# Side-chain edits to a minibinder against MESH1

The target was the animal enzyme MESH1, guanosine-3',5'-bis(diphosphate) 3'-pyrophosphohydrolase: MDSDAALLLEAADFAAFKHRDQRRKDTNSTPYINHPIGVARILSHEGGVTDIKVLQAALLHDTVEDTDTTLEELEAKFGEAVAGIVREVTDDKSLPKQERKRLQVEHAPHCSPQAKLVKLADKLYNLRDLNRCTPVGWNTERVQEYFVWASEVVKGLKGTNSALEGKLEDLFREAFNSDGKATRLYC

The starting design was a 68-residue minibinder: MTLDELYEKTIEAYNYDDDGEEFYYYAEEKFLPQMRKLEDKPNPKEKEYLRIVEQAVYNERHGLEYDR

A model of the two together, with the target as the first chain:
């Protein structure tokens, strides 16, 4: 029986390998692995989440969507519960982007509490990134539309984790007040 | 179309194109080929255009969206 530390490292090592050639859309081209690690850290550090299956799912949550990883591979390596959470947070990339975004809003209230936790932390991480530094090539309207869309997804996740939801509500209040903060840093 | 006009079309498509088809057309079929055909060294504005478009193409190909 593996310790929680060993289980976290196993998921992190797997995700780091799968994402090894990928970057964030930020100005520094941050290695993509920083995102799933940051999402898991938000859950543990800010959300008080100790469920190892949720934390592993957060580390793995983009492997199926963004790499050649399959749900079958995840199930074999990390079990049915972890793979199930990842399935719930994986978009169907065969669909147009706007359809995927619409479906996230529709599905949010119906996903498991564990998937809702991962979704809350994922949105919090991404909104903080956008708030800190506009992605290369994005205009102001696109950033605002992202915040509006994210607020609609989060409405469906209410009742899941009051600490994370409070932090998200603070970001939305700030963003929707006279075009957001008076100063946004463009890194 | 001028390079400036191609750049603006490319970035507009990047921000509003749902499936990336229009963005890839302007970036890879129009803008980048025109940049490669420049006989003179790119000026600072043209270098910045290139940096932005190449980064946007890279980001779109790798599917690493904030929109999930």
């Amino acid at each position: 029986m593996d310790s929680d530390a060993a289980l976290l490292l196993e998921a992190a090592d797997f995700a780091a390998f799968k994402h090894r050639d990928q970057r964030r859309k930020d100005t520094n081209s941050t290695p993509y692995i920083n995102h799933p690690i940051g999402v898991a850290r938000i859950l543990s550090h800010e959300g008080g989440v100790t469920d190892i299956k949720v934390l592993q799912a957060a580390l793995l949550h983009d492997t199926v969507e963004d790499t050649d990883t399959t749900l079958e591979e995840l199930e074999a390596k990390f079990g049915e519960a972890v793979a199930g959470i990842v399935r719930e947070v994986t978009d169907d990339k065969s669909l147009p982007k706007q359809e995927r975004k619409r479906l996230q809003v529709e599905h949010a209230p119906h996903c498991s509490p564990q998937a809702k936790l991962v979704k809350l932390a994922d949105k919090l991480y991404n909104l903080r990134d956008l708030n800190r530094c506009t992605p290369v090539g994005w205009n102001t309207e696109r950033v605002q539309e992202y915040f509006v869309w994210a607020s609609e997804v989060v409405k469906g996740l209410k009742g899941t984790n009051s600490a994370l939801e409070g932090k998200l509500e603070d970001l939305f209040r700030e963003a929707f007040n006279s075009d957001g903060k008076a100063t946004r840093l463009y890194c | 179309m001028t390079l400036d006009e191609l750049y603006e079309k490319t970035i507009e498509a990047y921000n509003y194109d749902d499936d990336g088809e229009e963005f890839y057309y302007y970036a890879e079929e129009k803008f980048l080929p025109q940049m490669r055909k420049l006989e003179d060294k790119p000026n600072p504005k043209e270098k910045e255009y290139l940096r932005i478009v190449e980064q946007a193409v890279y980001n779109e190909r790798h599917g690493l969206e904030y929109d999930r």

The site on the target combined basic residues (Arg24, Lys25, Lys97, Lys101, Arg142), acidic residues (Asp62, Glu65, Asp66) and a loop running from Pro135 to Asn139. The binder met it with its first and third helices and its C-terminal tail. All structures and binding effects described here were computed, and none was tested experimentally. Each variant was compared with the baseline, the best design up to that point.

## Serine in place of Tyr58, glutamine in place of Asp67

For this variant, binding probably deteriorated, and no reliable complex emerged. The binder's tail residue Asp67 had formed salt bridges with target Lys97 and Lys101, whereas Tyr58 only grazed target Arg23. Losing the charge was a plausible cause, though neither edit was tested alone.

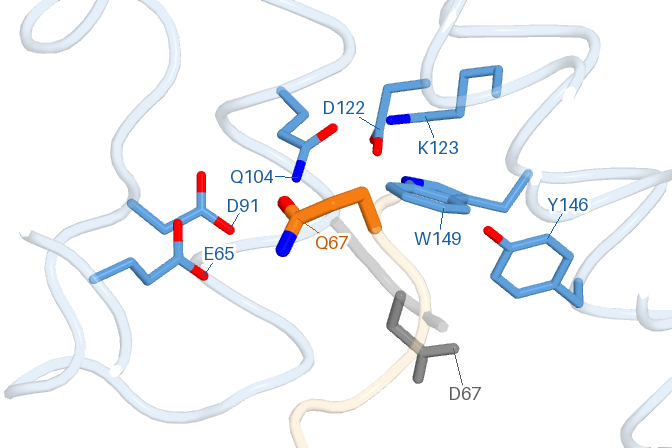
Glutamine in place of Asp67, overlaid on the baseline pose near target Gln104, Lys123 and Tyr146, with old side chains gray, new ones orange and target residues blue. These views use one predicted model apiece and draw its polar contacts as dashes; the text counts only contacts that most of the models share.

## Aspartate in place of Leu64, glutamine in place of Glu65

These edits brought a large improvement in predicted binding, and the variant became the baseline. Binder Leu64 had rested against target Gln22, Tyr32 and Asp66; aspartate instead formed salt bridges with Lys25, Lys97 and Arg142. Binder Gln65 gave up a salt bridge to target Lys25 but hydrogen-bonded to its backbone and to Asn126. Binder Asp17 also engaged target Lys97. A carboxylate apparently suited these basic surroundings better than leucine.

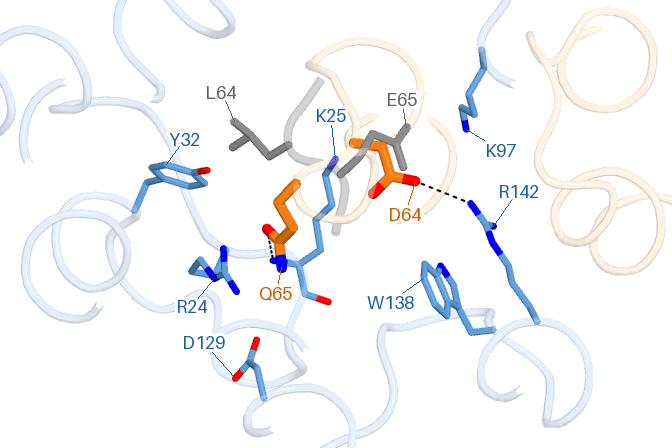
Aspartate in place of Leu64 and glutamine in place of Glu65, with target Arg24, Lys25, Lys97 and Arg142.

## Glutamate in place of Tyr14, glutamine in place of Glu60

Predicted binding came out far weaker than for the baseline, without a dependable pose. Tyr14, in the binder's first helix, had lain against target Gly137 and Trp138, a surface that glutamate would probably cover poorly. Binder Glu60 had made only marginal contact with target Lys97.

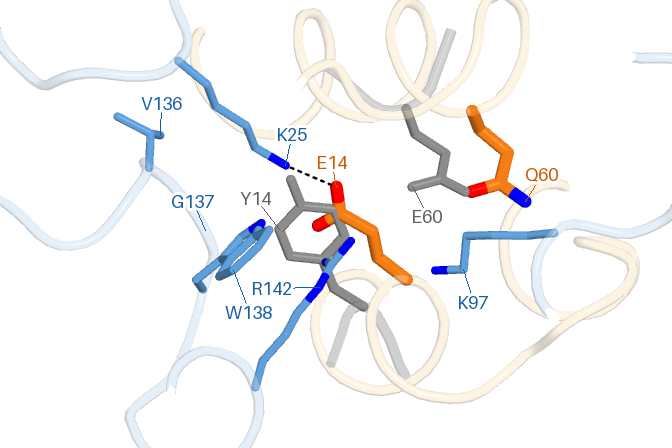
Glutamate in place of Tyr14 and glutamine in place of Glu60, with target Lys97, Gly137 and Trp138.

## Asparagine in place of His62, glutamate in place of Gln65

With these edits, the binder roughly matched the baseline in predicted binding, and neither was kept. Binder position 62 made no persistent contact in either form. Binder Glu65 retained the hydrogen bonds and added a salt bridge to target Arg24. Since restoring glutamate cost nothing evident, Asp64 probably accounted for the earlier gain.

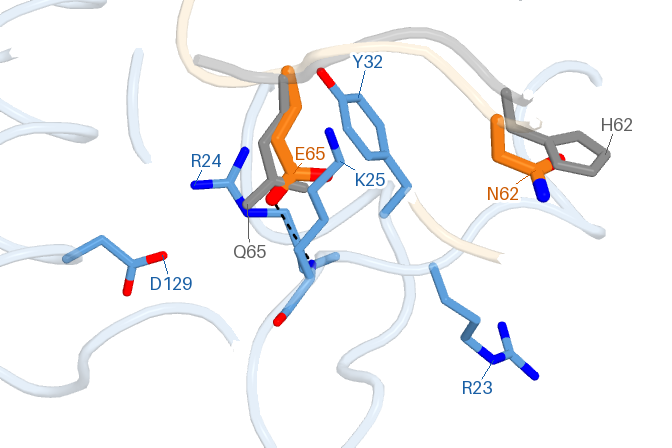
Glutamate in place of Gln65 and asparagine in place of His62, with target Arg24, Lys25 and Tyr32.

## Tyrosine in place of both Gly63 and Asp64

For this variant, binding probably deteriorated sharply, and the binder could not be placed with confidence. Its Gly63 backbone had hydrogen-bonded to target Lys25, next to the salt bridges of Asp64. The rings removed a charge and may have crowded the start of the tail.

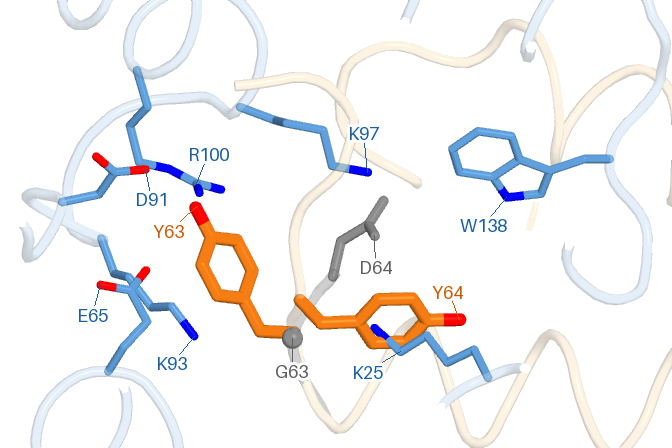
Tyrosine in place of Gly63 and Asp64, overlaid on the baseline pose near target Lys25, Lys97 and Trp138.

## Aspartate in place of Asn15, glutamate in place of Asp64

The predicted outcome was a steep decline, with no reliable complex. Binder Asn15 had hydrogen-bonded to the backbone of target Gly137 and Asn139, and aspartate lacks its amide donor. Glutamate preserved the charge at binder position 64 but lengthened its reach. Either edit could have been responsible.

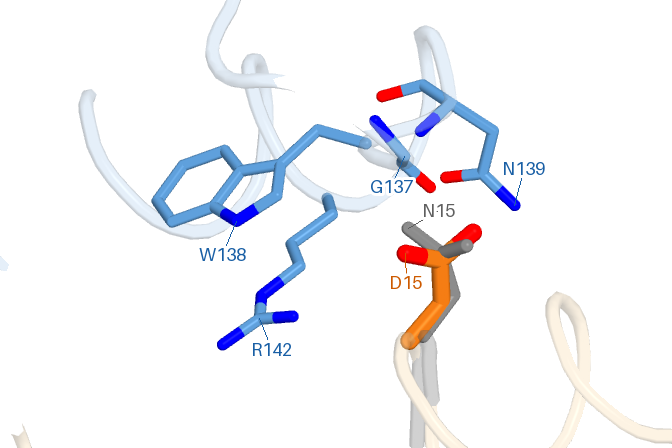
Aspartate in place of Asn15, overlaid on the baseline pose near target Gly137, Trp138 and Asn139.

## Phenylalanine in place of Tyr58, glutamine in place of Asn59

Modelled binding came out far weaker than for the baseline. In the binder's third helix, Phe58 made no steady contact, while Gln59 still leaned on target Lys25. However, binder Gly63, Asp64 and Gln65 lost bonds to target Lys25, Lys97 and Asn126, respectively. Despite new contacts elsewhere, the tail seemed to have shifted unfavorably.

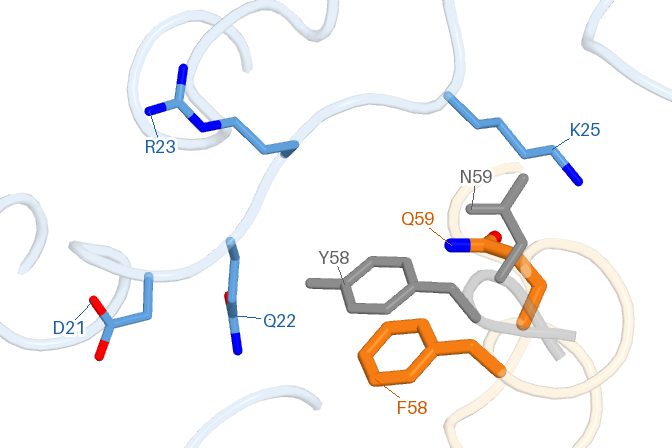
Glutamine in place of Asn59 and phenylalanine in place of Tyr58, with target Asp21, Arg23 and Lys25.

## Valine in place of Tyr14, phenylalanine in place of Arg51

With these edits, the binder was predicted to underperform the baseline badly, and its position was uncertain. Its Arg51 had merely brushed target Val136. Valine is hydrophobic, but was probably too small to replace the tyrosine ring against target Gly137 and Trp138.

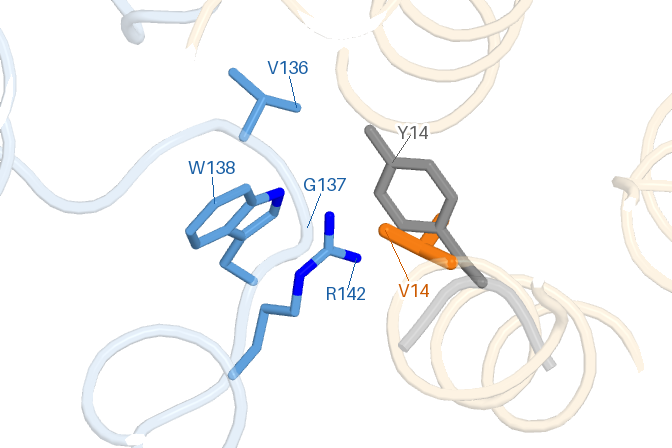
Valine in place of Tyr14, with target Val136, Gly137, Trp138 and Arg142.

## Glutamine in place of Glu60, aspartate in place of Gln65

For this variant, binding probably improved, and it became the baseline. Binder Asp65 lost the hydrogen bond to target Asn126 but formed salt bridges with Arg24 and Lys25, while binder Asp67 exchanged target Arg100 for Lys97 and Lys101. The short carboxylate seemed well matched to the adjacent basic residues. Binder Gln60 made no lasting contact, and its acceptance here pointed to Glu14 as the cause of the earlier decline.

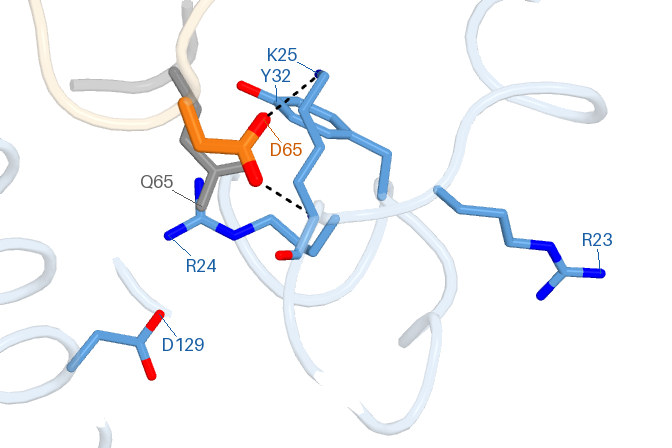
Aspartate in place of Gln65, with target Arg24, Lys25 and Tyr32.

## Alanine in place of Asp17, glutamate in place of Asp65

The outcome was a large decline in predicted binding. Asp17, in a binder loop, had paired with target Lys97, Lys101 and Arg142 and hydrogen-bonded to Gln98; alanine kept none of this. Binder Glu65 held its salt bridge to target Arg24 but not Lys25. Glutamate had been tolerated there before, making the loss of Asp17 the likelier cause.

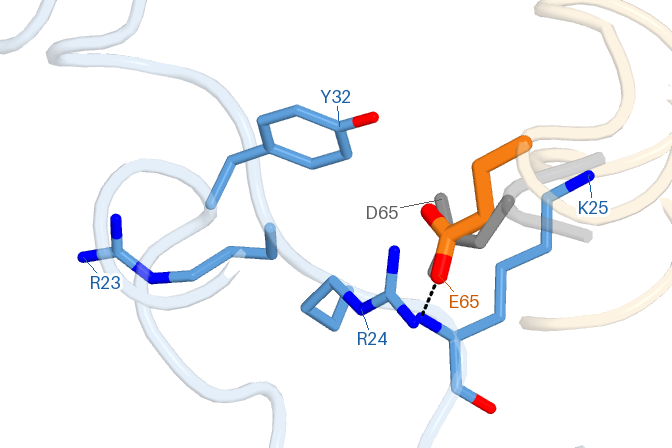
Glutamate in place of Asp65, with target Arg24, Lys25 and Tyr32.

## Leucine in place of Tyr66, glutamine in place of Arg68

Predicted binding came out about equal to the baseline, which was retained. Binder Leu66 lost a hydrogen bond to target Asp129 but still nestled against Pro135, Trp138 and Tyr146. Binder Gln68 gave up salt bridges to target Asp62, Glu65 and Asp66, yet hydrogen-bonded to Tyr32 and Asp66. Shedding a positive charge near target Lys93 may have compensated.

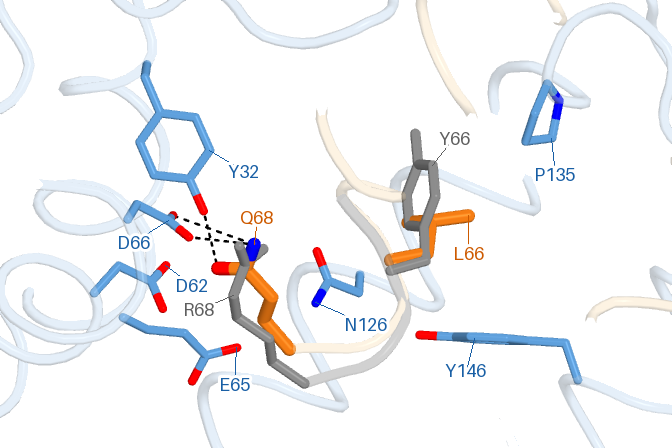
Glutamine in place of Arg68 and leucine in place of Tyr66, with target Tyr32, Asp66, Pro135 and Tyr146.

## Serine in place of Ile52, methionine in place of Asp67

With these edits, the binder was predicted to fall far short of the baseline, and no credible pose was found. Serine shrank the third helix's hydrophobic contact with target Val136, and methionine could not form salt bridges with target Lys97 and Lys101. Both losses may have mattered.

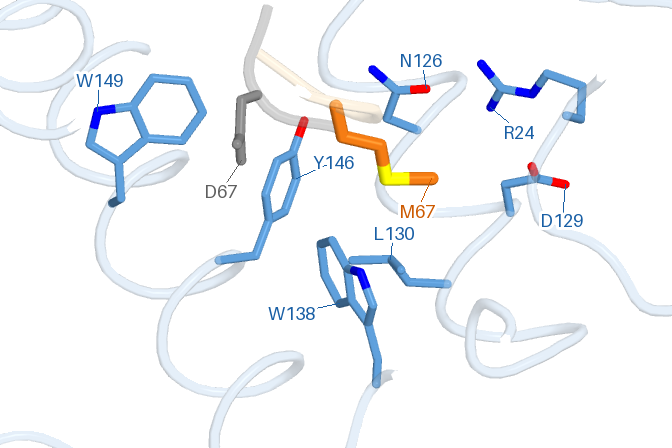
Methionine in place of Asp67, with target Asn126, Trp138, Tyr146 and Trp149.

## Aspartate in place of Tyr14, asparagine in place of Gly63

For this variant, binding probably deteriorated greatly, leaving no well-defined complex. Aspartate removed the binder's ring from target Gly137, while asparagine may have restricted the backbone that bonded to target Lys25.

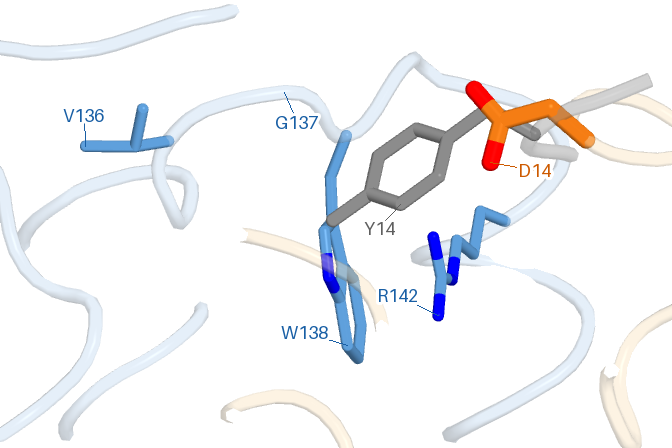
Aspartate in place of Tyr14, with target Gly137, Trp138 and Arg142.

## Threonine in place of Asp19, leucine in place of Ile52

The predicted outcome was a severe decline, without a reliable pose. The binder's loop residue Asp19 had hydrogen-bonded to the backbone of target Lys97 and formed a salt bridge with Arg100, which threonine cannot do. Leucine's different branching may also have fitted target Val136 less well.

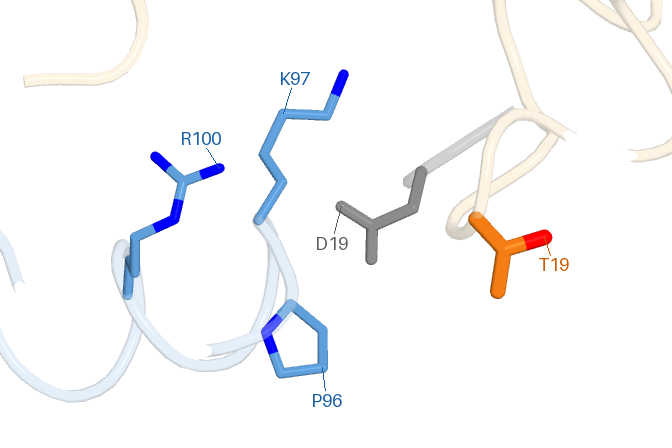
Threonine in place of Asp19, with target Pro96, Lys97 and Arg100.

## Isoleucine in place of Asp19, tyrosine in place of Asn59

Modelled binding came out far weaker than for the baseline. Binder Tyr59 still touched target Lys25, but Ile19 made no steady contact, and binder Asp17 lost its salt bridges to target Lys97 and Lys101. This suggested that Asp19 helped to seat the whole acidic loop.

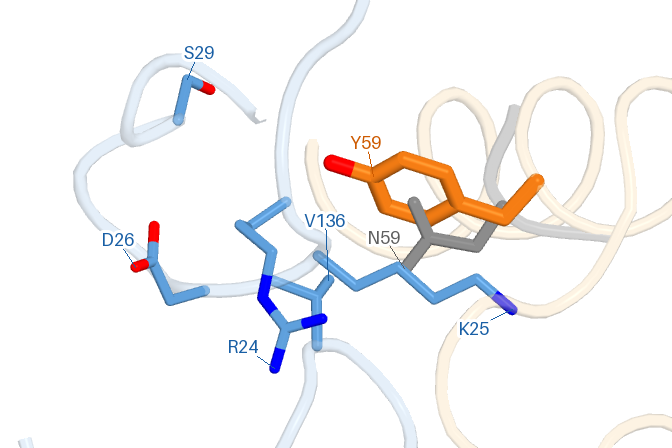
Tyrosine in place of Asn59, with target Arg24, Lys25 and Val136.

## What the predictions favored

The best design carried glutamine in place of Glu60, aspartate in place of Leu64 and aspartate in place of Glu65. It had a confidently modelled interface and was predicted to bind far better than the starting design.

Its sequence was: MTLDELYEKTIEAYNYDDDGEEFYYYAEEKFLPQMRKLEDKPNPKEKEYLRIVEQAVYNQRHGDDYDR

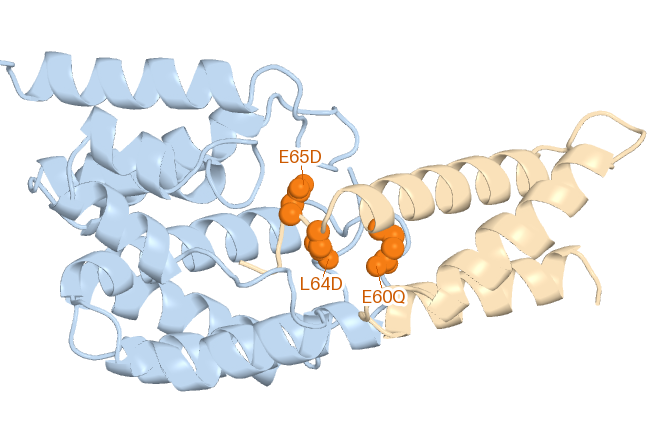
The final complex, with the target pale blue, the binder pale orange and side chains that differ from the start as orange spheres.

The predictions favored aspartates at binder positions 17, 19, 64, 65 and 67, facing the target's Arg24, Lys25, Lys97, Arg100, Lys101 and Arg142. Along the target's Val136 to Asn139 stretch, they favored the binder's aromatic Tyr14, amide-bearing Asn15 and hydrophobic Ile52. Binder position 66 accepted tyrosine or leucine, and position 68 arginine or glutamine.

Because edits came in pairs, individual contributions remained inferences. On that evidence, the changes to avoid were neutralizing the binder's aspartates, putting small or acidic residues at position 14, adding a side chain to Gly63 and enlarging Asn59.